# Fitting a two-helix minibinder to an archaeal DUF86 protein

The surface this binder covers is mostly helical. It runs along the target's C-terminal helix, where acidic side chains alternate with aromatic and aliphatic ones, and spreads onto neighboring helices. The target is a DUF86 domain-containing protein from Archaea, and the binder is a 71-residue minibinder whose two helices are joined by a loop.

Target sequence: MQESLNNAREELKRVNHMIYVSLKYTRTVDVLINIIGVMIDFYDFVMEALLKQAVEKELIDEKPVSPRERGELIKKLFEDEIINDNIDLYFLLRKLSKSNPEREQEYRRHVTMISYIDNQKELVNIDIISEYYAFQKEFLVYVSSMLLQTENN

Starting binder: ESEREELLELFLELLEEFIDDVEDFAAAAYARDDDDDGGSSFHFRRKRKKHREEILVPALEALASIIRSQQ

Predicted complex (target, then binder):
């Protein structure tokens, strides 16, 4: 459980570096796509920690194989708005990673990835990716506090 | 046990970063439009604002529990 959370923190350090270093030097949609990939890895580790606790508390026998099943199970088990919102972002990030995006204003500060998800236009630019990163940092605080309280009881 | 100590160390480091970010966030929020998500269907700005208030209470409760257990 702690190992999974430590791995998640390491992924967030990679995201920070990519946003504040790599993206400043190379403002391309390819970098945005790579950041999204690392953000997905972060969620995989956090979800692994949550599912390990669920197995330890005998709420389930083993974690599901597919990402969709793992996300839906977590929503069912925890019934927590913060967790649910982060799982929804996880699902959006996975859809974005599989999209064939249009690209605008590459090599400029307003570089934009444009994808169509469920017939809706979805933009990813530097501001939006930075907000996703902030969302993930806050989630890691929440999950670590929740799991620490359970360990104390 | 060392696993609990590692989780505690991780939590305290993350909490410190969170508190710093909240102070910066509050200053920025007074200067910006909270409803502008910039073309994202995920309403992250509104959700983050709500989440921060709800994250702080469990974080403080976890810290208080740690302090109580050390006495």
């Amino acid at each position: 459980m702690q190992e999974s959370l430590n791995n998640a923190r390491e992924e967030l350090k990679r995201v920070n570096h990519m946003i504040y270093v790599s993206l400043k030097y190379t403002r391309t949609v390819d970098v945005l796509i790579n950041i999204i990939g690392v953000m997905i890895d972060f969620y995989d580790f956090v979800m692994e920690a949550l599912l390990k606790q669920a197995v330890e508390k005998e709420l389930i026998d083993e974690k599901p194989v597919s990402p969709r099943e793992r996300g839906e199970l977590i929503k069912k088990l925890f019934e927590d708005e913060i967790i649910n919102d982060n799982i929804d972002l996880y699902f959006l990030l996975r859809k974005l990673s599989k999209s064939n995006p249009e690209r605008e204003q590459e090599y400029r500060r307003h570089v934009t990835m444009i994808s169509y998800i469920d017939n809706q236009k979805e933009l990813v630019n530097i501001d939006i990716i930075s907000e996703y990163y902030a969302f993930q940092k806050e989630f890691l605080v929440y999950v670590s506090s929740m799991l620490l309280q359970t360990e104390n009881n | 046990e060392s696993e609990r100590e590692e989780l505690l160390e991780l939590f305290l480091e993350l909490l410190e970063e969170f508190i710093d970010d909240v102070e910066d966030f509050a200053a920025a929020a007074y200067a910006r439009d909270d409803d502008d998500d910039g073309g994202s269907s995920f309403h992250f700005r509104r959700k983050r604002k709500k989440h921060r208030e709800e994250i702080l209470v469990p974080a403080l409760e976890a810290l208080a529990s740690i302090i109580r257990s050390q006495q």

All structures and outcomes here are computed, not measured, and each comparison evaluates a predicted interface. Mutations are always in the binder. Each mutant is built on and compared with the working design, the best one so far.

## Around target Tyr142 and Glu138

What does Pro58Leu do in binder helix 2? It outperforms the starting design in silico and becomes the working design. Proline rests on target Tyr142, with a backbone hydrogen bond to Gln149. Leucine gives up that bond but covers Tyr142, Ser145 and Met146. Its longer reach may help, as may removing a proline, which tends to disrupt helices.

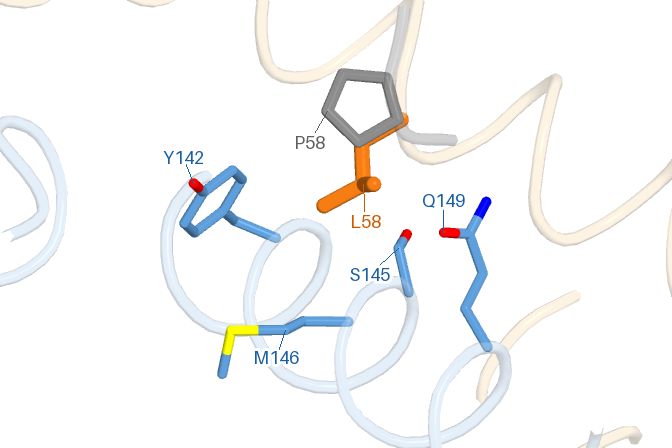
Pro58Leu beside target Tyr142, Ser145, Met146 and Gln149, with the old side chain gray, the new one orange and target residues blue. Dashes in these pictures mark polar contacts in a single prediction; some don't hold up in repeat predictions, and the text doesn't count them.

How does Leu58Met compare? It ties in silico, so leucine stays. Flexible methionine covers the same target residues and restores the backbone bond to Gln149, without a net benefit.

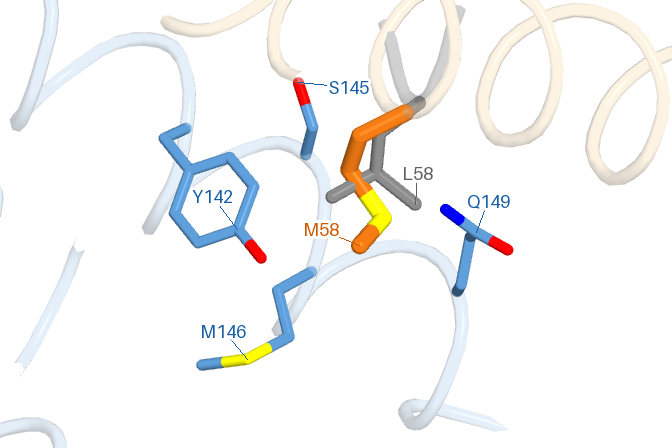
Leu58Met with target Tyr142, Ser145, Met146 and Gln149.

What about Phe18Asn/Glu61Leu/Ile66Tyr, spread over both helices? This mutant underperforms in silico. Phe18, in helix 1, lies against target Glu138 and Val141, whereas the small, polar asparagine only grazes Lys137 and Val141. Positions 61 and 66 have little contact before or after, so the lost aromatic packing is a plausible, though not isolated, cause.

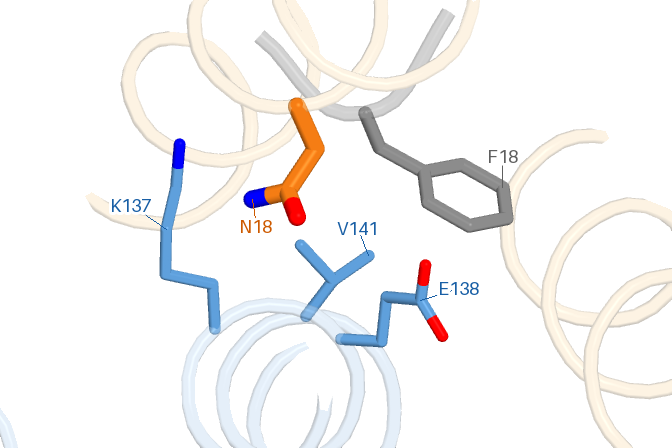
Phe18Asn with target Lys137, Glu138 and Val141.

Back at position 58, what comes of Leu58Ile? The prediction is essentially unchanged, and leucine remains. Isoleucine keeps target Tyr142 and Ser145 but misses Met146, a contact that therefore seems dispensable.

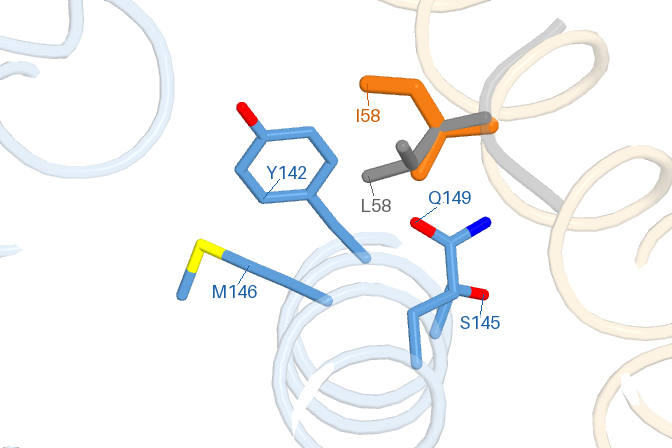
Leu58Ile with target Tyr142, Ser145, Met146 and Gln149.

And Leu58Glu, which introduces a charge? It too draws level in silico and is not kept. Glutamate lies along the same target residues as leucine and hydrogen-bonds to Gln149. Since all these replacements perform alike, having a sizable side chain in place of proline probably matters more than hydrophobicity.

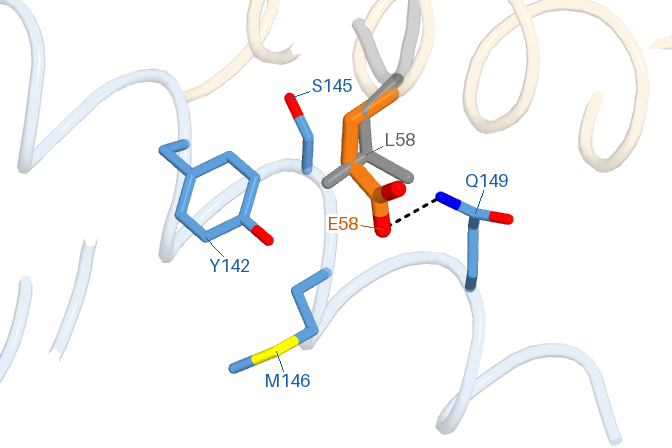
Leu58Glu with target Tyr142, Ser145, Met146 and Gln149.

## The start of helix 1 and the body of helix 2

What happens with Leu7Tyr/Ser41Lys/His51Val? The combination underperforms in silico, and its placement on the target cannot be predicted reliably. Beforehand, Leu7 sits against target Gln2 and Leu148, Ser41 hydrogen-bonds to Glu122, and His51 nestles among Ile82, Asp85 and Phe135. With no trustworthy new contacts to inspect, the responsible mutation is unknown.

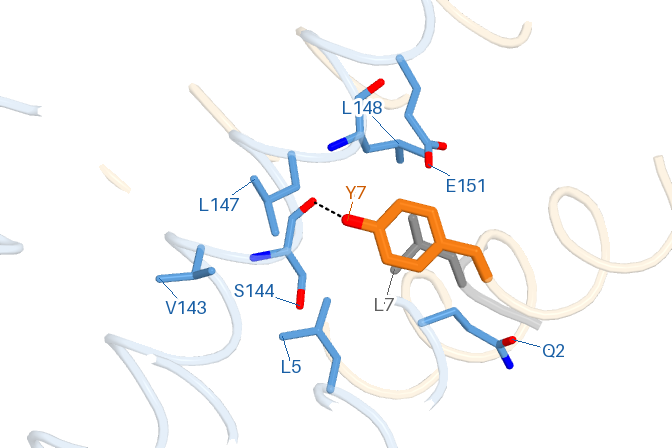
Leu7Tyr with target Gln2, Leu5, Ser144, Leu147 and Leu148.

How does Phe18Leu/Ser41Asn/Ile55Thr fare? It underperforms the working design in silico. Leu18 preserves phenylalanine's contacts, while Asn41 trades hydrogen bonds with target Glu122 for packing on Ile128. The shorter, more polar Thr55 keeps Val141 and Tyr142 but lets go of Ile82 and Glu138. Either of those last two mutations could contribute.

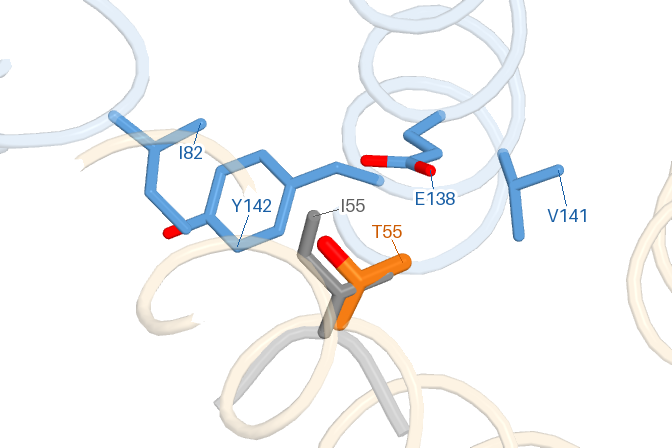
Ile55Thr with target Ile82, Glu138, Val141 and Tyr142.

Does Glu3Asp make a difference? None is apparent in silico, and Glu3 stays. Both acids only brush target Gln2, so shortening this peripheral side chain alters little.

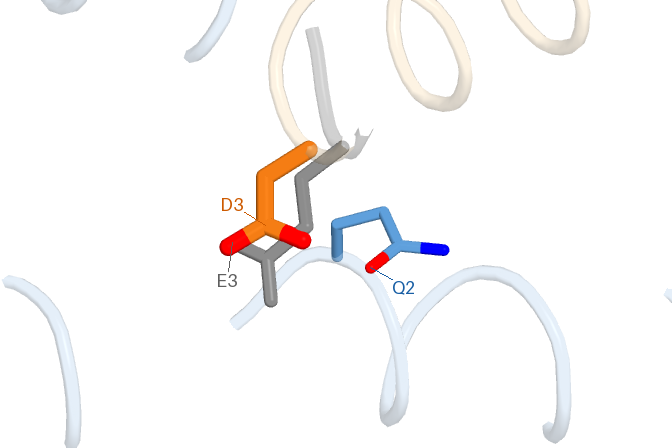
Glu3Asp with target Gln2.

What follows from Arg52Asn, midway along helix 2? This mutant outperforms the working design in silico and replaces it. Although Arg52 forms a salt bridge with target Glu138 in the starting model, it has no persistent partner by this stage. Asparagine hardly reaches Glu138, so the contacts leave the gain unexplained.

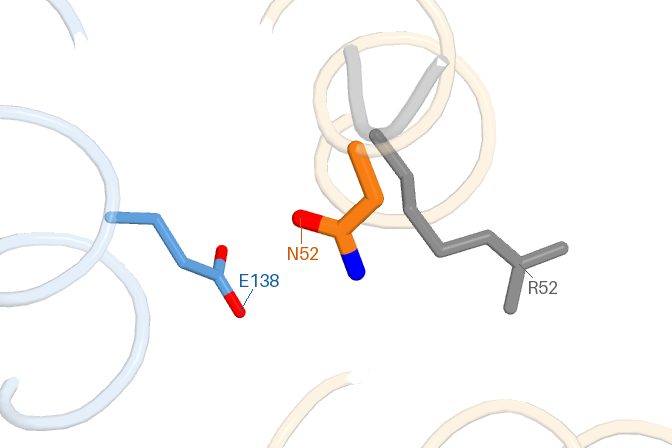
Arg52Asn with target Glu138.

What about its neighbor, with His51Gln? The mutant underperforms in silico. Glutamine retains the hydrogen bond to target Asp85 and the packing on Ile82 and Phe135, but no longer packs against Asp85. Elsewhere, binder Ser40 loses its bond to target Tyr132 and binder Phe44 changes partners, so the cost may not be purely local.

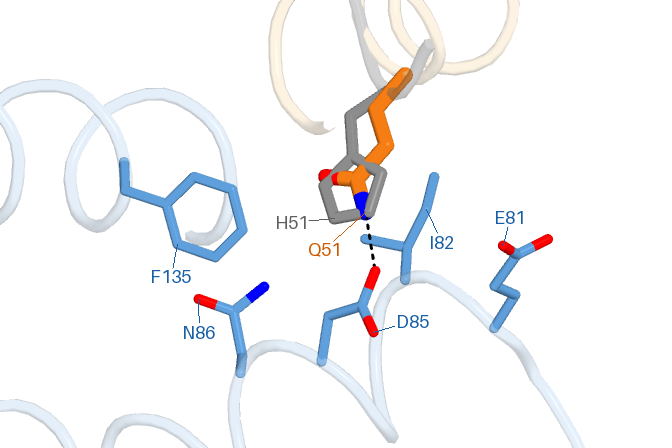
His51Gln with target Ile82, Asp85 and Phe135.

## From target Ile128 to Tyr142

How does Ser41Val/Phe44Met/Ser65Gln perform? It outperforms the working design in silico, and all three mutations are carried forward. Val41 exchanges serine's hydrogen bonds to target Glu122 for packing against Asp127, Ile128 and Glu131. Met44 keeps Glu131 and Tyr132 and reaches Phe135 instead of Ile128, while Gln65 loses serine's bond to Asn152. Binder Asn52 also gains a hydrogen bond to target Glu138. Nonpolar packing may suit the start of helix 2, though no mutation can be credited alone.

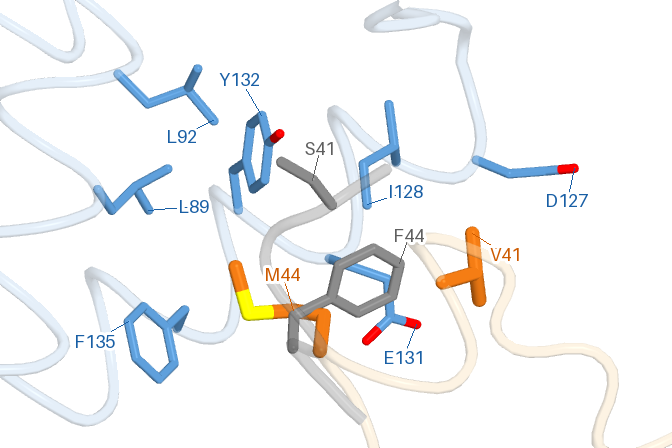
Phe44Met and Ser41Val with target Asp127, Ile128, Glu131, Tyr132 and Phe135.

What is the effect of Ile55Val, a difference of one carbon? Valine underperforms isoleucine in silico. Like threonine earlier, it holds target Val141 and Tyr142 but falls short of Glu138, and binder Asn52 loses its hold on Glu138 too. This single mutation suggests that the site needs isoleucine's length as well as its nonpolar character.

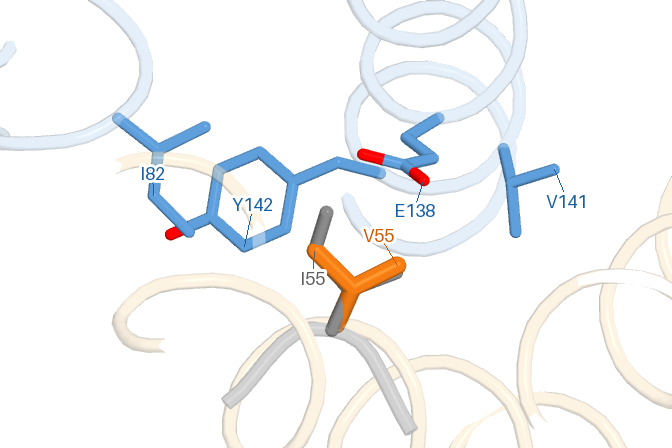
Ile55Val with target Ile82, Glu138, Val141 and Tyr142.

Where does Leu8Thr/Val41Met/Arg48Lys land? It underperforms in silico by a wide margin. Positions 8 and 41 keep their previous contacts. Arg48, however, spans target Glu131 and Glu138 with salt bridges, and lysine retains only the link to Glu138. Arginine's broad guanidinium group may be better suited to joining these acids. Binder Glu17 also loses its salt bridge to target Lys137, and Asn52 its bond to Glu138, so the cause may be shared.

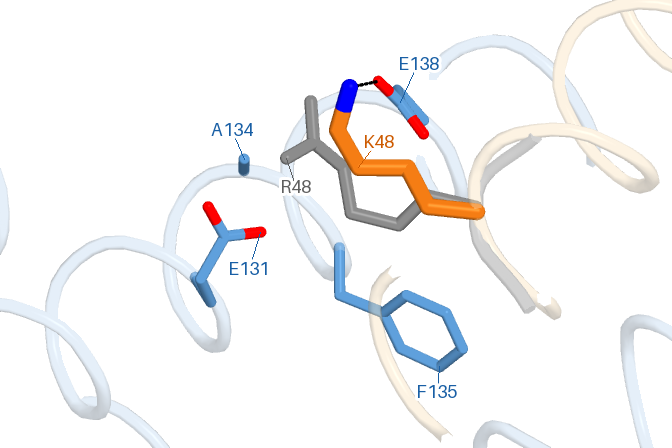
Arg48Lys with target Glu131, Ala134, Phe135 and Glu138.

## Near target Leu148 and Phe135

What does Leu8Ala/Arg32Ser/Ala62Thr bring? The trio outperforms the working design in silico and is adopted. Position 8 remains marginal, and position 32 has no lasting target contact in either form. Ala62 simply rests against target Ser145 and Gln149, whereas threonine hydrogen-bonds to both and packs on Ser145 and Leu148. A hydroxyl paired with a methyl group suits this mixed surface, making Thr62 the likeliest contributor, although it is not tested alone.

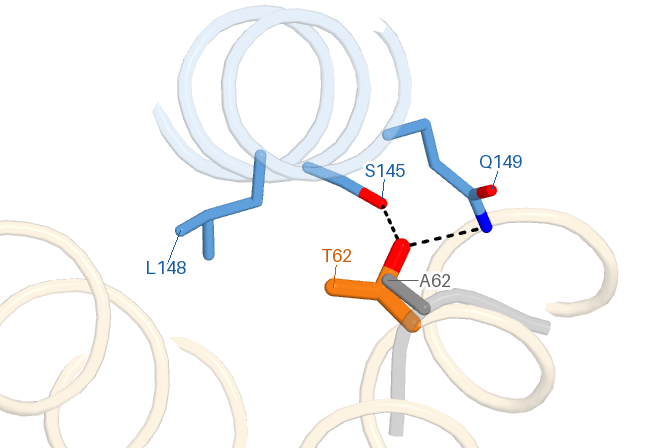
Ala62Thr with target Ser145, Leu148 and Gln149.

How does His51Gln behave on this newer working design? This time it matches the working design in silico, and histidine is retained. Glutamine again keeps the bond to target Asp85 while losing the packing against it, but the earlier shifts elsewhere do not recur. Its effect appears to depend on the surrounding sequence.

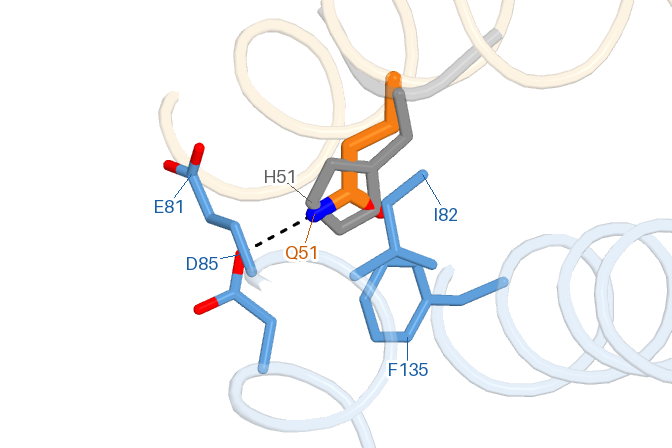
His51Gln with target Ile82, Asp85 and Phe135.

What results from Glu6Leu/Leu7Trp/Leu14Met, all in helix 1? Together they underperform in silico. Leu6 loses contact with target Gln2, while Met14 keeps leucine's partners, Arg9 and Leu140. The bulky Trp7 leaves Ser144 and Leu147 for Leu5 and Asn6, and binder Arg4 detaches from target Leu148. A large ring at position 7 may fit poorly, as the tyrosine mutant also hints, though neither is a single mutation.

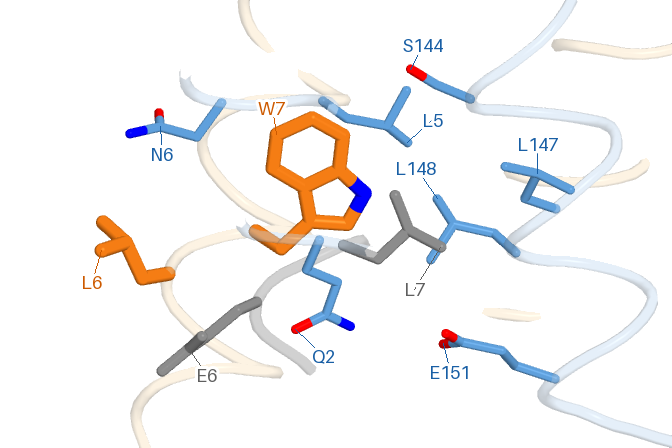
Leu7Trp and Glu6Leu with target Gln2, Leu5, Asn6, Ser144, Leu147 and Leu148.

And Arg48His/Glu61Thr/Thr62Gln, all in helix 2? This mutant underperforms heavily in silico. His48 hydrogen-bonds to target Glu138, but the salt bridges to Glu131 and Glu138 disappear. Gln62 packs on Leu148 and Gln149 without threonine's hydrogen bonds, and position 61 has little contact to lose. Both large drops involve replacing Arg48, which points to its importance, although losing Thr62 may contribute here.

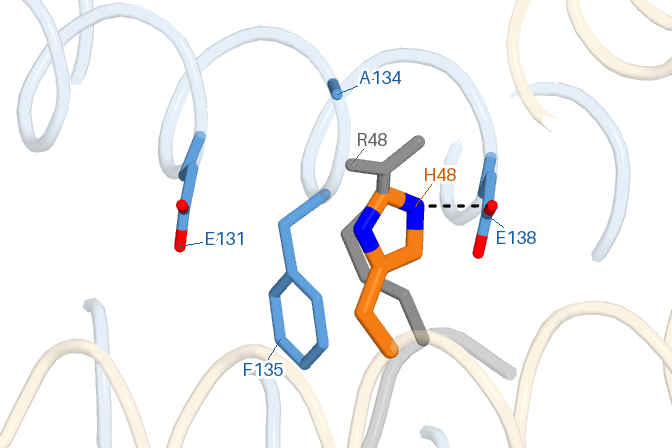
Arg48His with target Glu131, Ala134, Phe135 and Glu138.

What does Ala28Glu/Arg45Lys/His51Gln do? The in silico result is a tie, leaving the working design in place. Position 28 stays clear of the target, Lys45 preserves arginine's salt bridge to target Glu131, and Gln51 makes the same contacts as in its earlier appearances. Lysine thus seems adequate at position 45, where the partner is Glu131 alone.

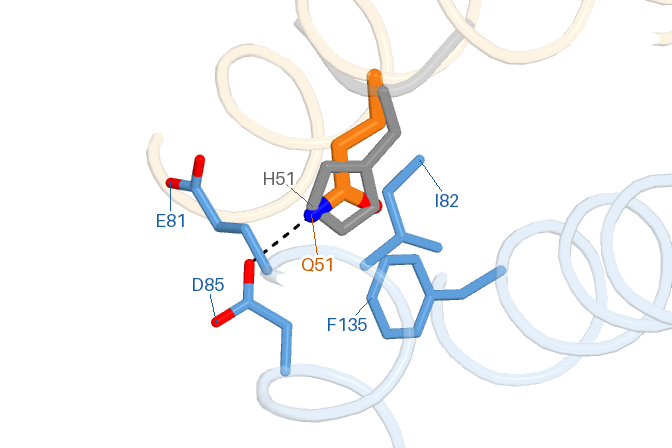
His51Gln with target Ile82, Asp85 and Phe135.

## What this surface wants

The best design carries Leu8Ala/Arg32Ser/Ser41Val/Phe44Met/Arg52Asn/Pro58Leu/Ala62Thr/Ser65Gln. It far outperforms the starting design in silico and has a confidently predicted interface.

Final binder: ESEREELAELFLELLEEFIDDVEDFAAAAYASDDDDDGGSVFHMRRKRKKHNEEILVLALETLAQIIRSQQ

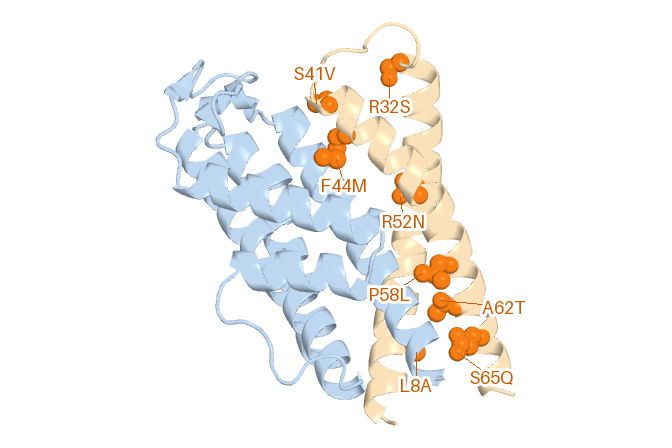
The final complex, with the target pale blue, the binder pale orange and side chains that differ from the start as orange spheres.

Along binder helix 2, the predictions favor arginine at 48 to span target Glu131 and Glu138, and isoleucine at 55 to reach across Glu138, Val141 and Tyr142. Position 58 does equally well with leucine, methionine, isoleucine or glutamate, and position 52 prefers asparagine to arginine. Histidine is the safer choice at 51, beside target Asp85. With support only from combined mutations, the models also favor nonpolar Val41 and Met44 near target Ile128 and Phe135, and Thr62 for hydrogen bonding to Ser145 and Gln149.

On helix 1, the modelled interface rests on Leu7 and Phe11 near target Leu148, Leu14 against Leu140, and Phe18 against Val141, with Glu17 and Asp21 pairing with target Lys137. Of these, Phe11, Glu17 and Asp21 are never varied.

The clearest things to avoid, according to the predictions, are proline at 58 and a shorter side chain at 55. Combined mutants also caution against replacing Arg48, placing a large aromatic at 7, or putting a small polar residue at 18.